Antibody variants against a DUF4440 protein

The target is a DUF4440 domain-containing protein from Bacillaceae.

Target sequence: MKRLQRGRKNMIEDLKAELKELEQAHVNIEVRASAERLGEILADDFREIGSSGIMLNKEDCLVDGVVLSEMSIHNYEVEQLAPDIVLATYYIKDETRERNTLRSSIWKRINNRWQLYFHQGTVSK

Starting antibody Fv, numbered sequentially along each chain: VH: QVQLQESGPGLVKPSETLSLTCTVSGFSLSNALIHWVRQAPGKGLEWLGVISGKGRAKYNTPFTSRLTISVDTSKNQFSLKLSSVTAADTAVYYCARQKDIALDHWGQGTLVTVSS VL: EIVLTQSPDFQSVTPKEKVTITCRASQSVLKILHWYQQKPDQSPKLLIKHASTLQSGIPSRFSGSGSGTDFTLTINSLEAEDAATYYCQQSIMVPVTFGQGTKLEIK

In silico complex, binder last:
């Protein structure tokens, strides 16, 4: 069914574009420096394993702060694991720290809004 | 419409605990950050700490043993307690809201004098 | 801790003149540097955020520039009401720190 497959492909491309936009906001310096704006992106039960090997929660990120760098997203890919759960994988070029990381994010749709549930970064070799 | 107002005693005796409140209105406390900053007479601004609307606090290093910052969301109030005060703690105490990345609204400040 | 050093500490200025205040950080703060104005017996007031973004309601004679370690606040055509103490502040990391302040007085 050509019309059904085109509809499904358009939904996946729309989802990928929406999540990439949210991920770009997640790594944006002004958003990350703003507890209000970052807090709207992070789920209340958000957890992160930082590239330094420390587990962080939402309040850690909002109060202690997060890394602020000029970062660009590359090779953004999504896989829908369930209707309300998406795994994103991508590569970050960190212009400020002059290092790169591989990233994974789990996005969950909570109250009809995509929120970042889990994030992990690993320094790329 | 964003308002912050500090209140507390103007005079505190040495070795006692300084207690202040900051009553806020006009913005949501979820994901909000409130900073405490003080200014000794004729001196510059000194950052004391920050707290989220959920009660996670971080303190400036010199104050970690004496300072407690807390929140009561049912009253829209943030509190500061500084124990074992000396004359060096005499200052105007401010609370300020972080909007985006900067402190866009400050309370009027309250002067606390530490004197016998 | 990031130390912010302002220059000058004090300046006596004439109305209508251009005034420049500098802030130097001990390490890069990128553009996460803000400027506040404090008049006598008043609380600080945000002028400029993120190095160069003018806060709503602040006159356009105020501007900011810089990135990394060197920042400038400029007042074009100074007015009498601009007599105040000016502070820079970084928020790239905790602890948050302020410059020591620059006091402007009218001649």
């Amino acid at each position: 069914m050509k019309r059904l497959q085109r509809g499904r492909k358009n939904m996946i491309e729309d989802l990928k574009a929406e999540l990439k936009e949210l991920e770009q906001a997640h790594v944006n310096i002004e958003v990350r420096a703003s507890a209000e704006r970052l807090g709207e992106i992070l789920a209340d039960d958000f957890r992160e394993i930082g590239s330094s090997g420390i587990m962080l929660n939402k309040e850690d990120c909002l109060v202690d702060g997060v890394v602020l760098s000029e970062m660009s997203i590359h090779n953004y890919e999504v896989e829908q694991l369930a209707p309300d759960i998406v795994l994103a994988t991508y590569y970050i070029k960190d212009e400020t720290r002059e290092r790169n990381t591989l990233r994974s994010s789990i996005w969950k749709r909570i109250n009809n809004r995509w929120q970042l549930y889990f994030h992990q970064g690993t320094v790329s070799k | 419409q964003v308002q912050l107002q500090e209140s507390g005693p103007g005079l505190v005796k040495p070795s006692e605990t300084l207690s202040l409140t900051c009553t806020v209105s006009g913005f949501s406390l979820s994901n909000a950050l409130i900073h405490w900053v003080r200014q000794a007479p004729g001196k510059g601004l000194e950052w004391l700490g920050v707290i989220s609307g959920k009660g996670r606090a971080k303190y400036n290093t010199p104050f970690t043993s004496r300072l407690t910052i807390s929140v009561d969301t049912s009253k829209n109030q943030f509190s500061l307690k500084l124990s074992s005060v000396t004359a060096a703690d005499t200052a105007v105490y401010y609370c300020a809201r972080q909007k985006d990345i900067a402190l866009d609204h400050w309370g009027q400040g309250t002067l606390v004098t530490v004197s016998s | 801790e990031i130390v912010l050093t302002q220059s000058p500490d004090f300046q006596s200025v004439t109305p209508k003149e251009k005034v420049t205040i500098t802030c130097r950080a001990s390490q890069s703060v990128l553009k996460i540097l803000h400027w506040y104005q404090q008049k006598p017996d008043q609380s600080p007031k945000l002028l400029i955020k993120h190095a160069s973004t003018l806060q709503s309601g602040i006159p356009s004679r105020f501007s900011g520039s810089g990135s990394g370690t060197d920042f400038t606040l400029t007042i074009n055509s100074l007015e009498a009401e601009d007599a105040a103490t000016y502070y820079c502040q970084q928020s790239i990391m905790v602890p948050v720190t302020f410059g020591q302040g620059t006091k402007l007085e009218i001649k």

All structures here are computed, and every effect on binding is estimated from those models rather than measured.

The first candidate mutates VL Val94 to Arg and is predicted to boost binding greatly. In CDR-L3, valine only grazes target Val63 and Asp64. Arginine reaches far enough to hydrogen-bond to the backbone of Val63 and rest against Asp64. A long, positively charged hydrogen-bond donor plausibly suits this acidic stretch of helix, enough to outweigh a lost bond between VH Asn31 and the backbone of target Gly39. This candidate becomes the incumbent, the design on which further mutations are made.

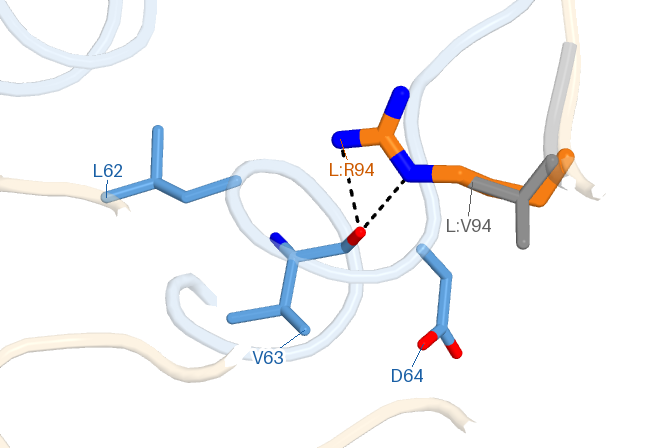
VL Val94 to Arg beside target Leu62, Val63 and Asp64, with the old side chain gray, the new one orange and target residues blue. Only one of the repeated predictions is pictured each time, with dashes for its possible hydrogen bonds; some don't hold up in repeat predictions, and the text doesn't count them.

Mutating VH Ala102 to Gly is predicted to boost binding. Neither residue makes steady contact with the target from this CDR-H3 position. Elsewhere, VH Asn31 gains hydrogen bonds to target Lys58 and the backbones of target Glu36 and Gly39, while VH Lys54 loses its salt bridge to target Asp44. The effect seems indirect: glycine's small size and flexible backbone may let the loops settle differently. Gly102 joins the incumbent.

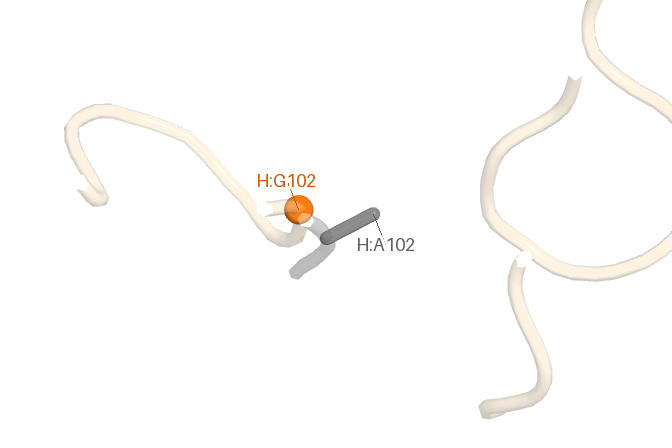
VH Ala102 to Gly, with no target residue near enough to show.

With VH Asp100 to Leu, predicted binding is essentially unchanged. The CDR-H3 aspartate hydrogen-bonds to target Ser34 and pairs its backbone with that of target Ala35. Leucine gives up these bonds and lies against target Glu36 and Arg37, apparently an even trade of polar contact for packing. The incumbent stays.

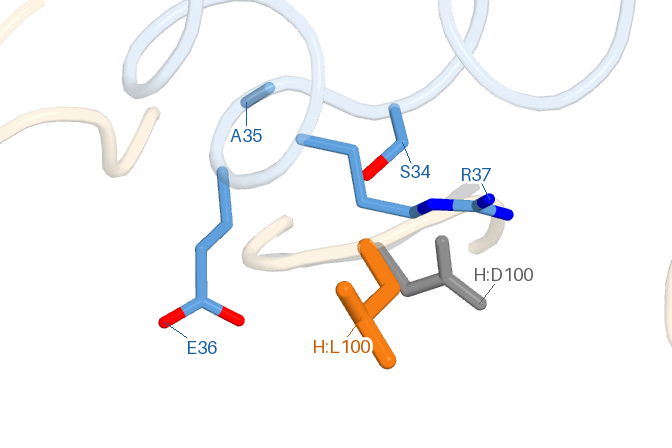
VH Asp100 to Leu near target Ser34, Ala35, Glu36 and Arg37.

The next candidate combines VH Lys54 to Arg with VL Ile92 to Val, and predicted binding holds level. Both mutations preserve the side chain's character and its partner: VH position 54 in CDR-H2 still meets target Glu59, and VL position 92 in CDR-L3 still meets target Leu68. Some nearby packing shifts without evident net benefit, and neither mutation is kept.

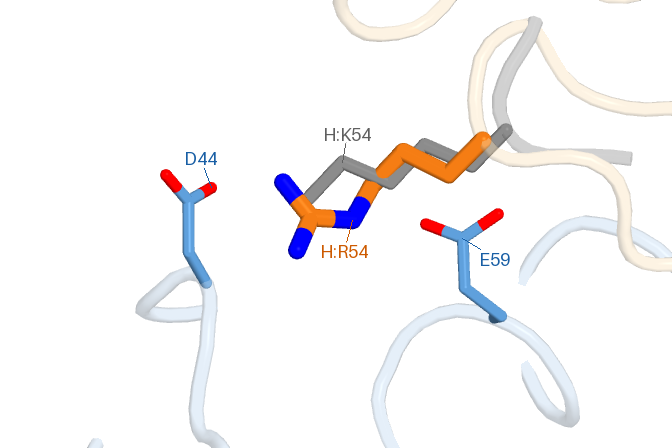
VH Lys54 to Arg with target Asp44 and Glu59.

Together, VH Arg56 to Ile and VH Asp100 to Ile are predicted to diminish binding sharply. In CDR-H2, Arg56 lies along target Glu59 and Val63 and forms salt bridges with target Asp60 and Asp64. Isoleucine retains the packing but cannot pair with the acids, although VH Lys58 picks up a bridge to Asp64. VH Ile100 keeps the backbone bond to target Ala35 but loses the bond to target Ser34. Since leucine is tolerated at position 100, losing the arginine is the likelier cause, but neither mutation is tested alone. Both are dropped.

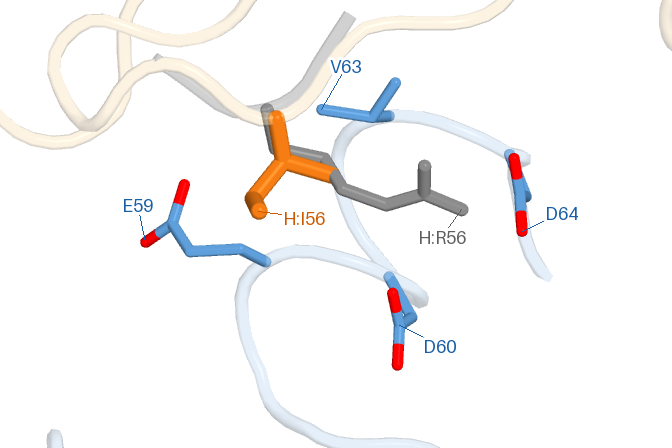
VH Arg56 to Ile among target Glu59, Asp60, Val63 and Asp64.

Changing VH Ile101 to Phe is predicted to diminish binding. Isoleucine sits against target Ala33, and the aromatic ring extends this contact to target Glu30. However, the CDR-H3 neighbors VH Lys99 and Asp100 lose their backbone hydrogen bonds to target Ala35. The bulkier ring may displace the loop, at a cost that a new salt bridge from Asp100 to target Arg37 does not repay. Ile101 remains.

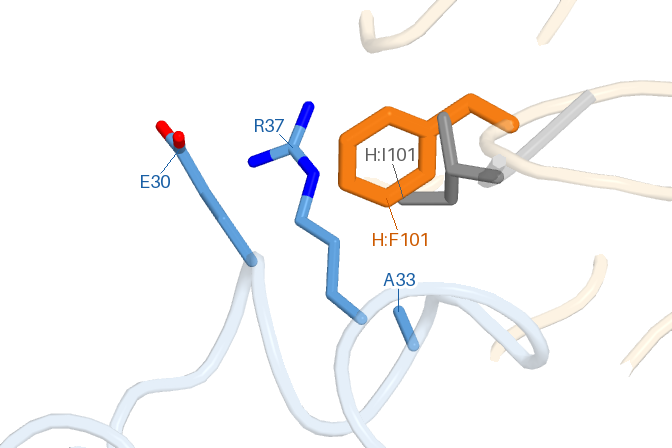
VH Ile101 to Phe beside target Glu30, Ala33 and Arg37.

The candidate carrying VH Gln98 to Leu is also predicted to diminish binding. Glutamine hydrogen-bonds from CDR-H3 to the backbone of target Ala33, whereas leucine has no polar side-chain group and merely brushes target Ala35. VH Asn31 also loses its bonds to target Glu36, Gly39 and Lys58, suggesting that the glutamine helps position more than its own loop. The incumbent keeps Gln98.

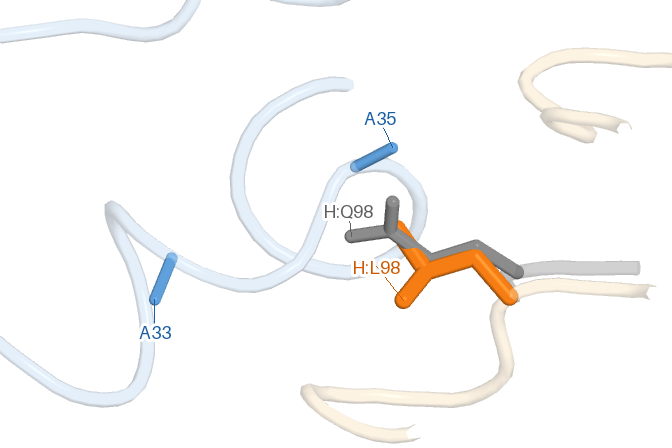
VH Gln98 to Leu with target Ala33 and Ala35.

For VH Leu33 to Phe, the prediction is greatly diminished binding. This CDR-H1 leucine rests on a hydrophobic patch formed by target Ala35 and Leu62. Phenylalanine touches both and adds target Val63, but VH Asn31 loses its bonds to target Gly39 and Lys58, and VH Lys99 its backbone bond to Ala35. The ring is probably too large to fit without disturbing its polar neighbors, and the mutation is set aside.

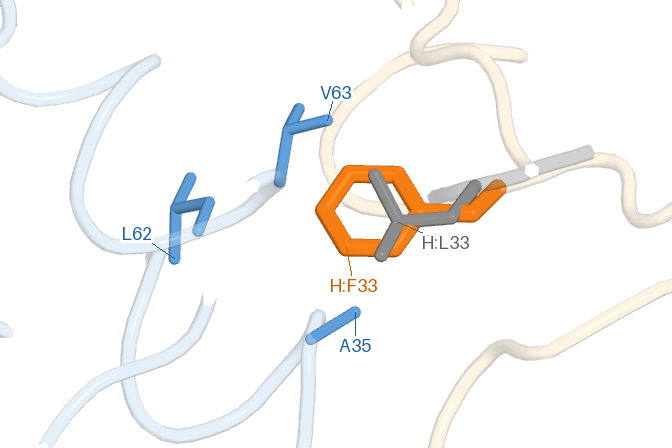
VH Leu33 to Phe against target Ala35, Leu62 and Val63.

Mutating VL Leu30 to Pro makes no appreciable difference to predicted binding. The CDR-L1 leucine only skims target Ile29, Leu68, Ser69 and Thr96, and proline skims Ile29 alone. There seems to be little here to lose, and the incumbent is unchanged.

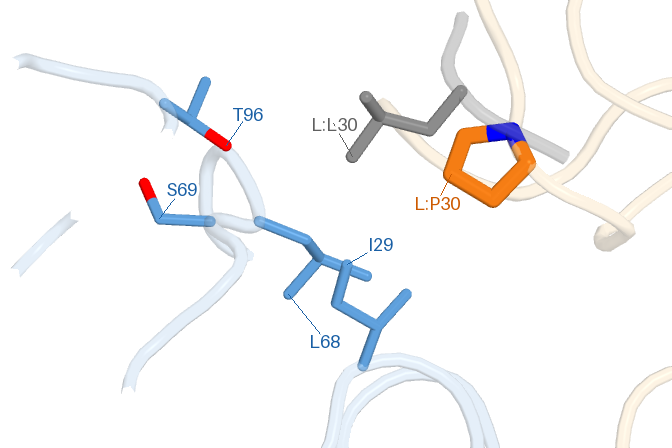
VL Leu30 to Pro near target Ile29, Leu68, Ser69 and Thr96.

VH Ala57 to Leu is predicted to diminish binding. In CDR-H2, alanine makes only glancing contact with target Val63, and leucine does little more with Val63 and Asp64. VH Asp100 loses its backbone bond to target Ala35, but the local contacts offer no clear explanation. Ala57 is retained.

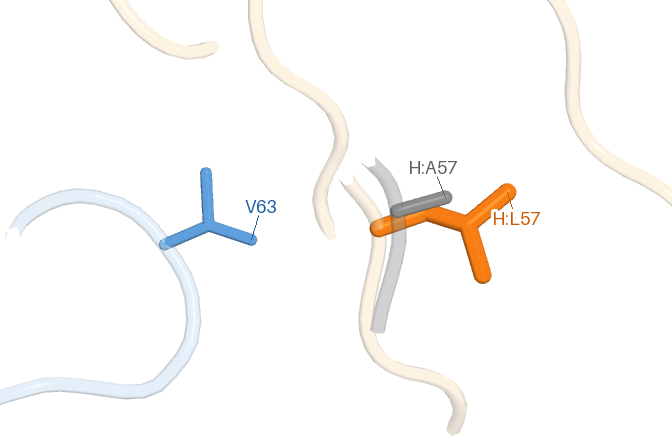
VH Ala57 to Leu beside target Val63.

Pairing VH Ser30 to Arg with VH Ala32 to Val is predicted to boost binding. Neither original CDR-H1 residue touches the target consistently. Arg30 forms a salt bridge with target Asp44, despite approaching the like charges of target Lys58 and Arg113. VH Asn31 gains a hydrogen bond to target Glu40, and VH Lys58 settles against target Asp64. The salt bridge is an appealing explanation, but Val32 could shape the loop without any steady contact of its own, so the credit belongs to the pair. Both enter the incumbent.

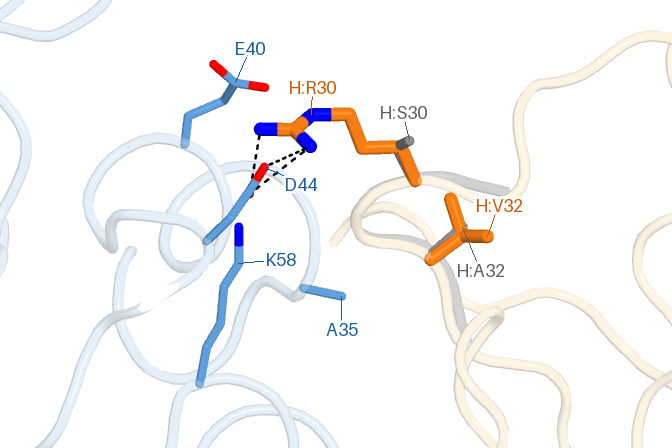
VH Ser30 to Arg and VH Ala32 to Val with target Ala35, Glu40, Asp44 and Lys58.

VL Leu30 to Ile leaves predicted binding about where it was. Leucine lightly touches target Ile29 and Leu68, while isoleucine sits more firmly on Ile29. The closer hydrophobic contact appears to be worth little, and the mutation is not adopted.

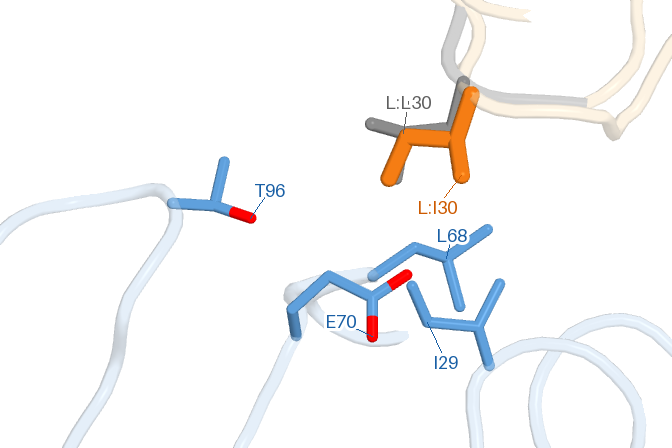
VL Leu30 to Ile near target Ile29, Leu68, Glu70 and Thr96.

A candidate with VH Asn31 to Gln and VL Arg94 to Gln is predicted to diminish binding. The longer amide at VH position 31 keeps the bonds to the backbones of target Glu36 and Gly39 but loses those to target Glu40 and Lys58. VL Gln94 still bonds to the backbone of target Val63, but lacks the positive charge and no longer rests against target Asp64. Either change could be responsible, and the incumbent stands.

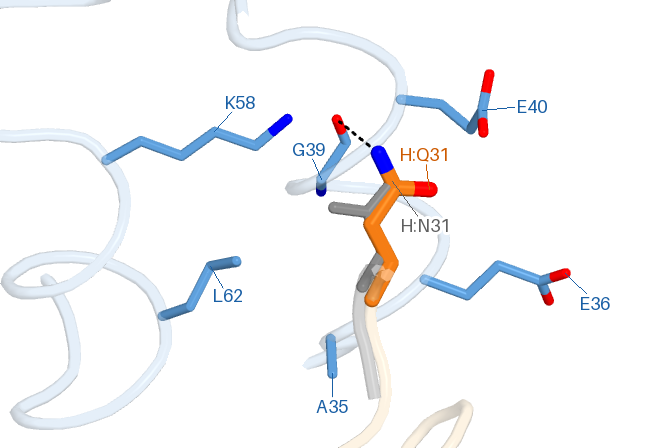
VH Asn31 to Gln among target Glu36, Gly39, Glu40 and Lys58.

With VL Leu30 to Met, predicted binding is much the same. Flexible methionine lies against target Ile29 and Ser69, replacing leucine's faint contacts with target Ile29 and Leu68. Extra packing here again seems to matter little, so leucine stays.

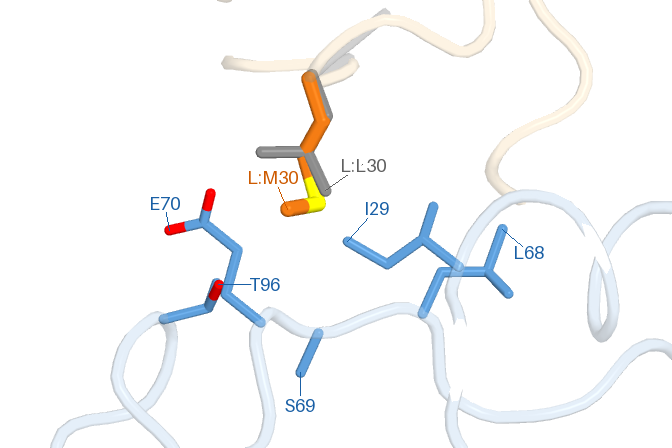
VL Leu30 to Met near target Ile29, Leu68, Ser69 and Glu70.

Combining VL Leu30 to Asn with VL Ile92 to Val is predicted to be neutral for binding. Where leucine made only light contact, asparagine leans on target Ile29 and hydrogen-bonds to target Glu70. Valine preserves the contact with target Leu68. A hydrogen bond at the rim may gain little because water can satisfy the same groups. Neither mutation is carried forward.

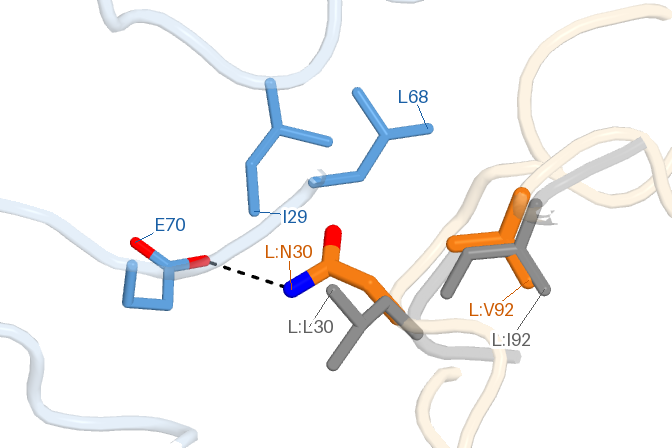
VL Leu30 to Asn and VL Ile92 to Val with target Ile29, Leu68 and Glu70.

The best design in the series carries VH Ser30 to Arg, VH Ala32 to Val, VH Ala102 to Gly and VL Val94 to Arg. Together they are predicted to boost binding greatly over the start, and the interface is modelled with confidence.

Final sequence: VH: QVQLQESGPGLVKPSETLSLTCTVSGFSLRNVLIHWVRQAPGKGLEWLGVISGKGRAKYNTPFTSRLTISVDTSKNQFSLKLSSVTAADTAVYYCARQKDIGLDHWGQGTLVTVSS VL: EIVLTQSPDFQSVTPKEKVTITCRASQSVLKILHWYQQKPDQSPKLLIKHASTLQSGIPSRFSGSGSGTDFTLTINSLEAEDAATYYCQQSIMRPVTFGQGTKLEIK

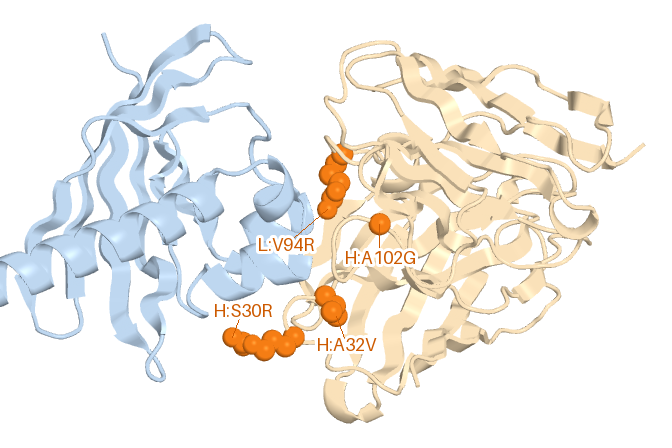
The whole final complex, with the target pale blue, the binder pale orange and side chains that differ from the start as orange spheres.

Against this target, the predictions favor long, positive side chains facing its acids: VH Arg56 and VL Arg94 at the helix bearing target Asp60 and Asp64, and VH Arg30, accompanied by VH Val32, at target Asp44. VH Lys99 also pairs with target Glu36, though it is never varied. They favor amides at VH Asn31 and Gln98 that support hydrogen bonding to the target, moderately sized aliphatic residues at VH Leu33 and Ile101, and small residues at VH Ala57 and Gly102.

The models argue against phenylalanine at VH positions 33 and 101, leucine at VH positions 57 and 98, and combinations that remove VH Arg56 or VL Arg94. VL position 30 accepts varied chemistry without predicted gain, VH position 100 accepts leucine, and VH position 54 and VL position 92 tolerate conservative swaps. Above all, the predictions favor matching the target's charge while avoiding bulk that disturbs the hydrogen bonds of CDR-H1 and CDR-H3.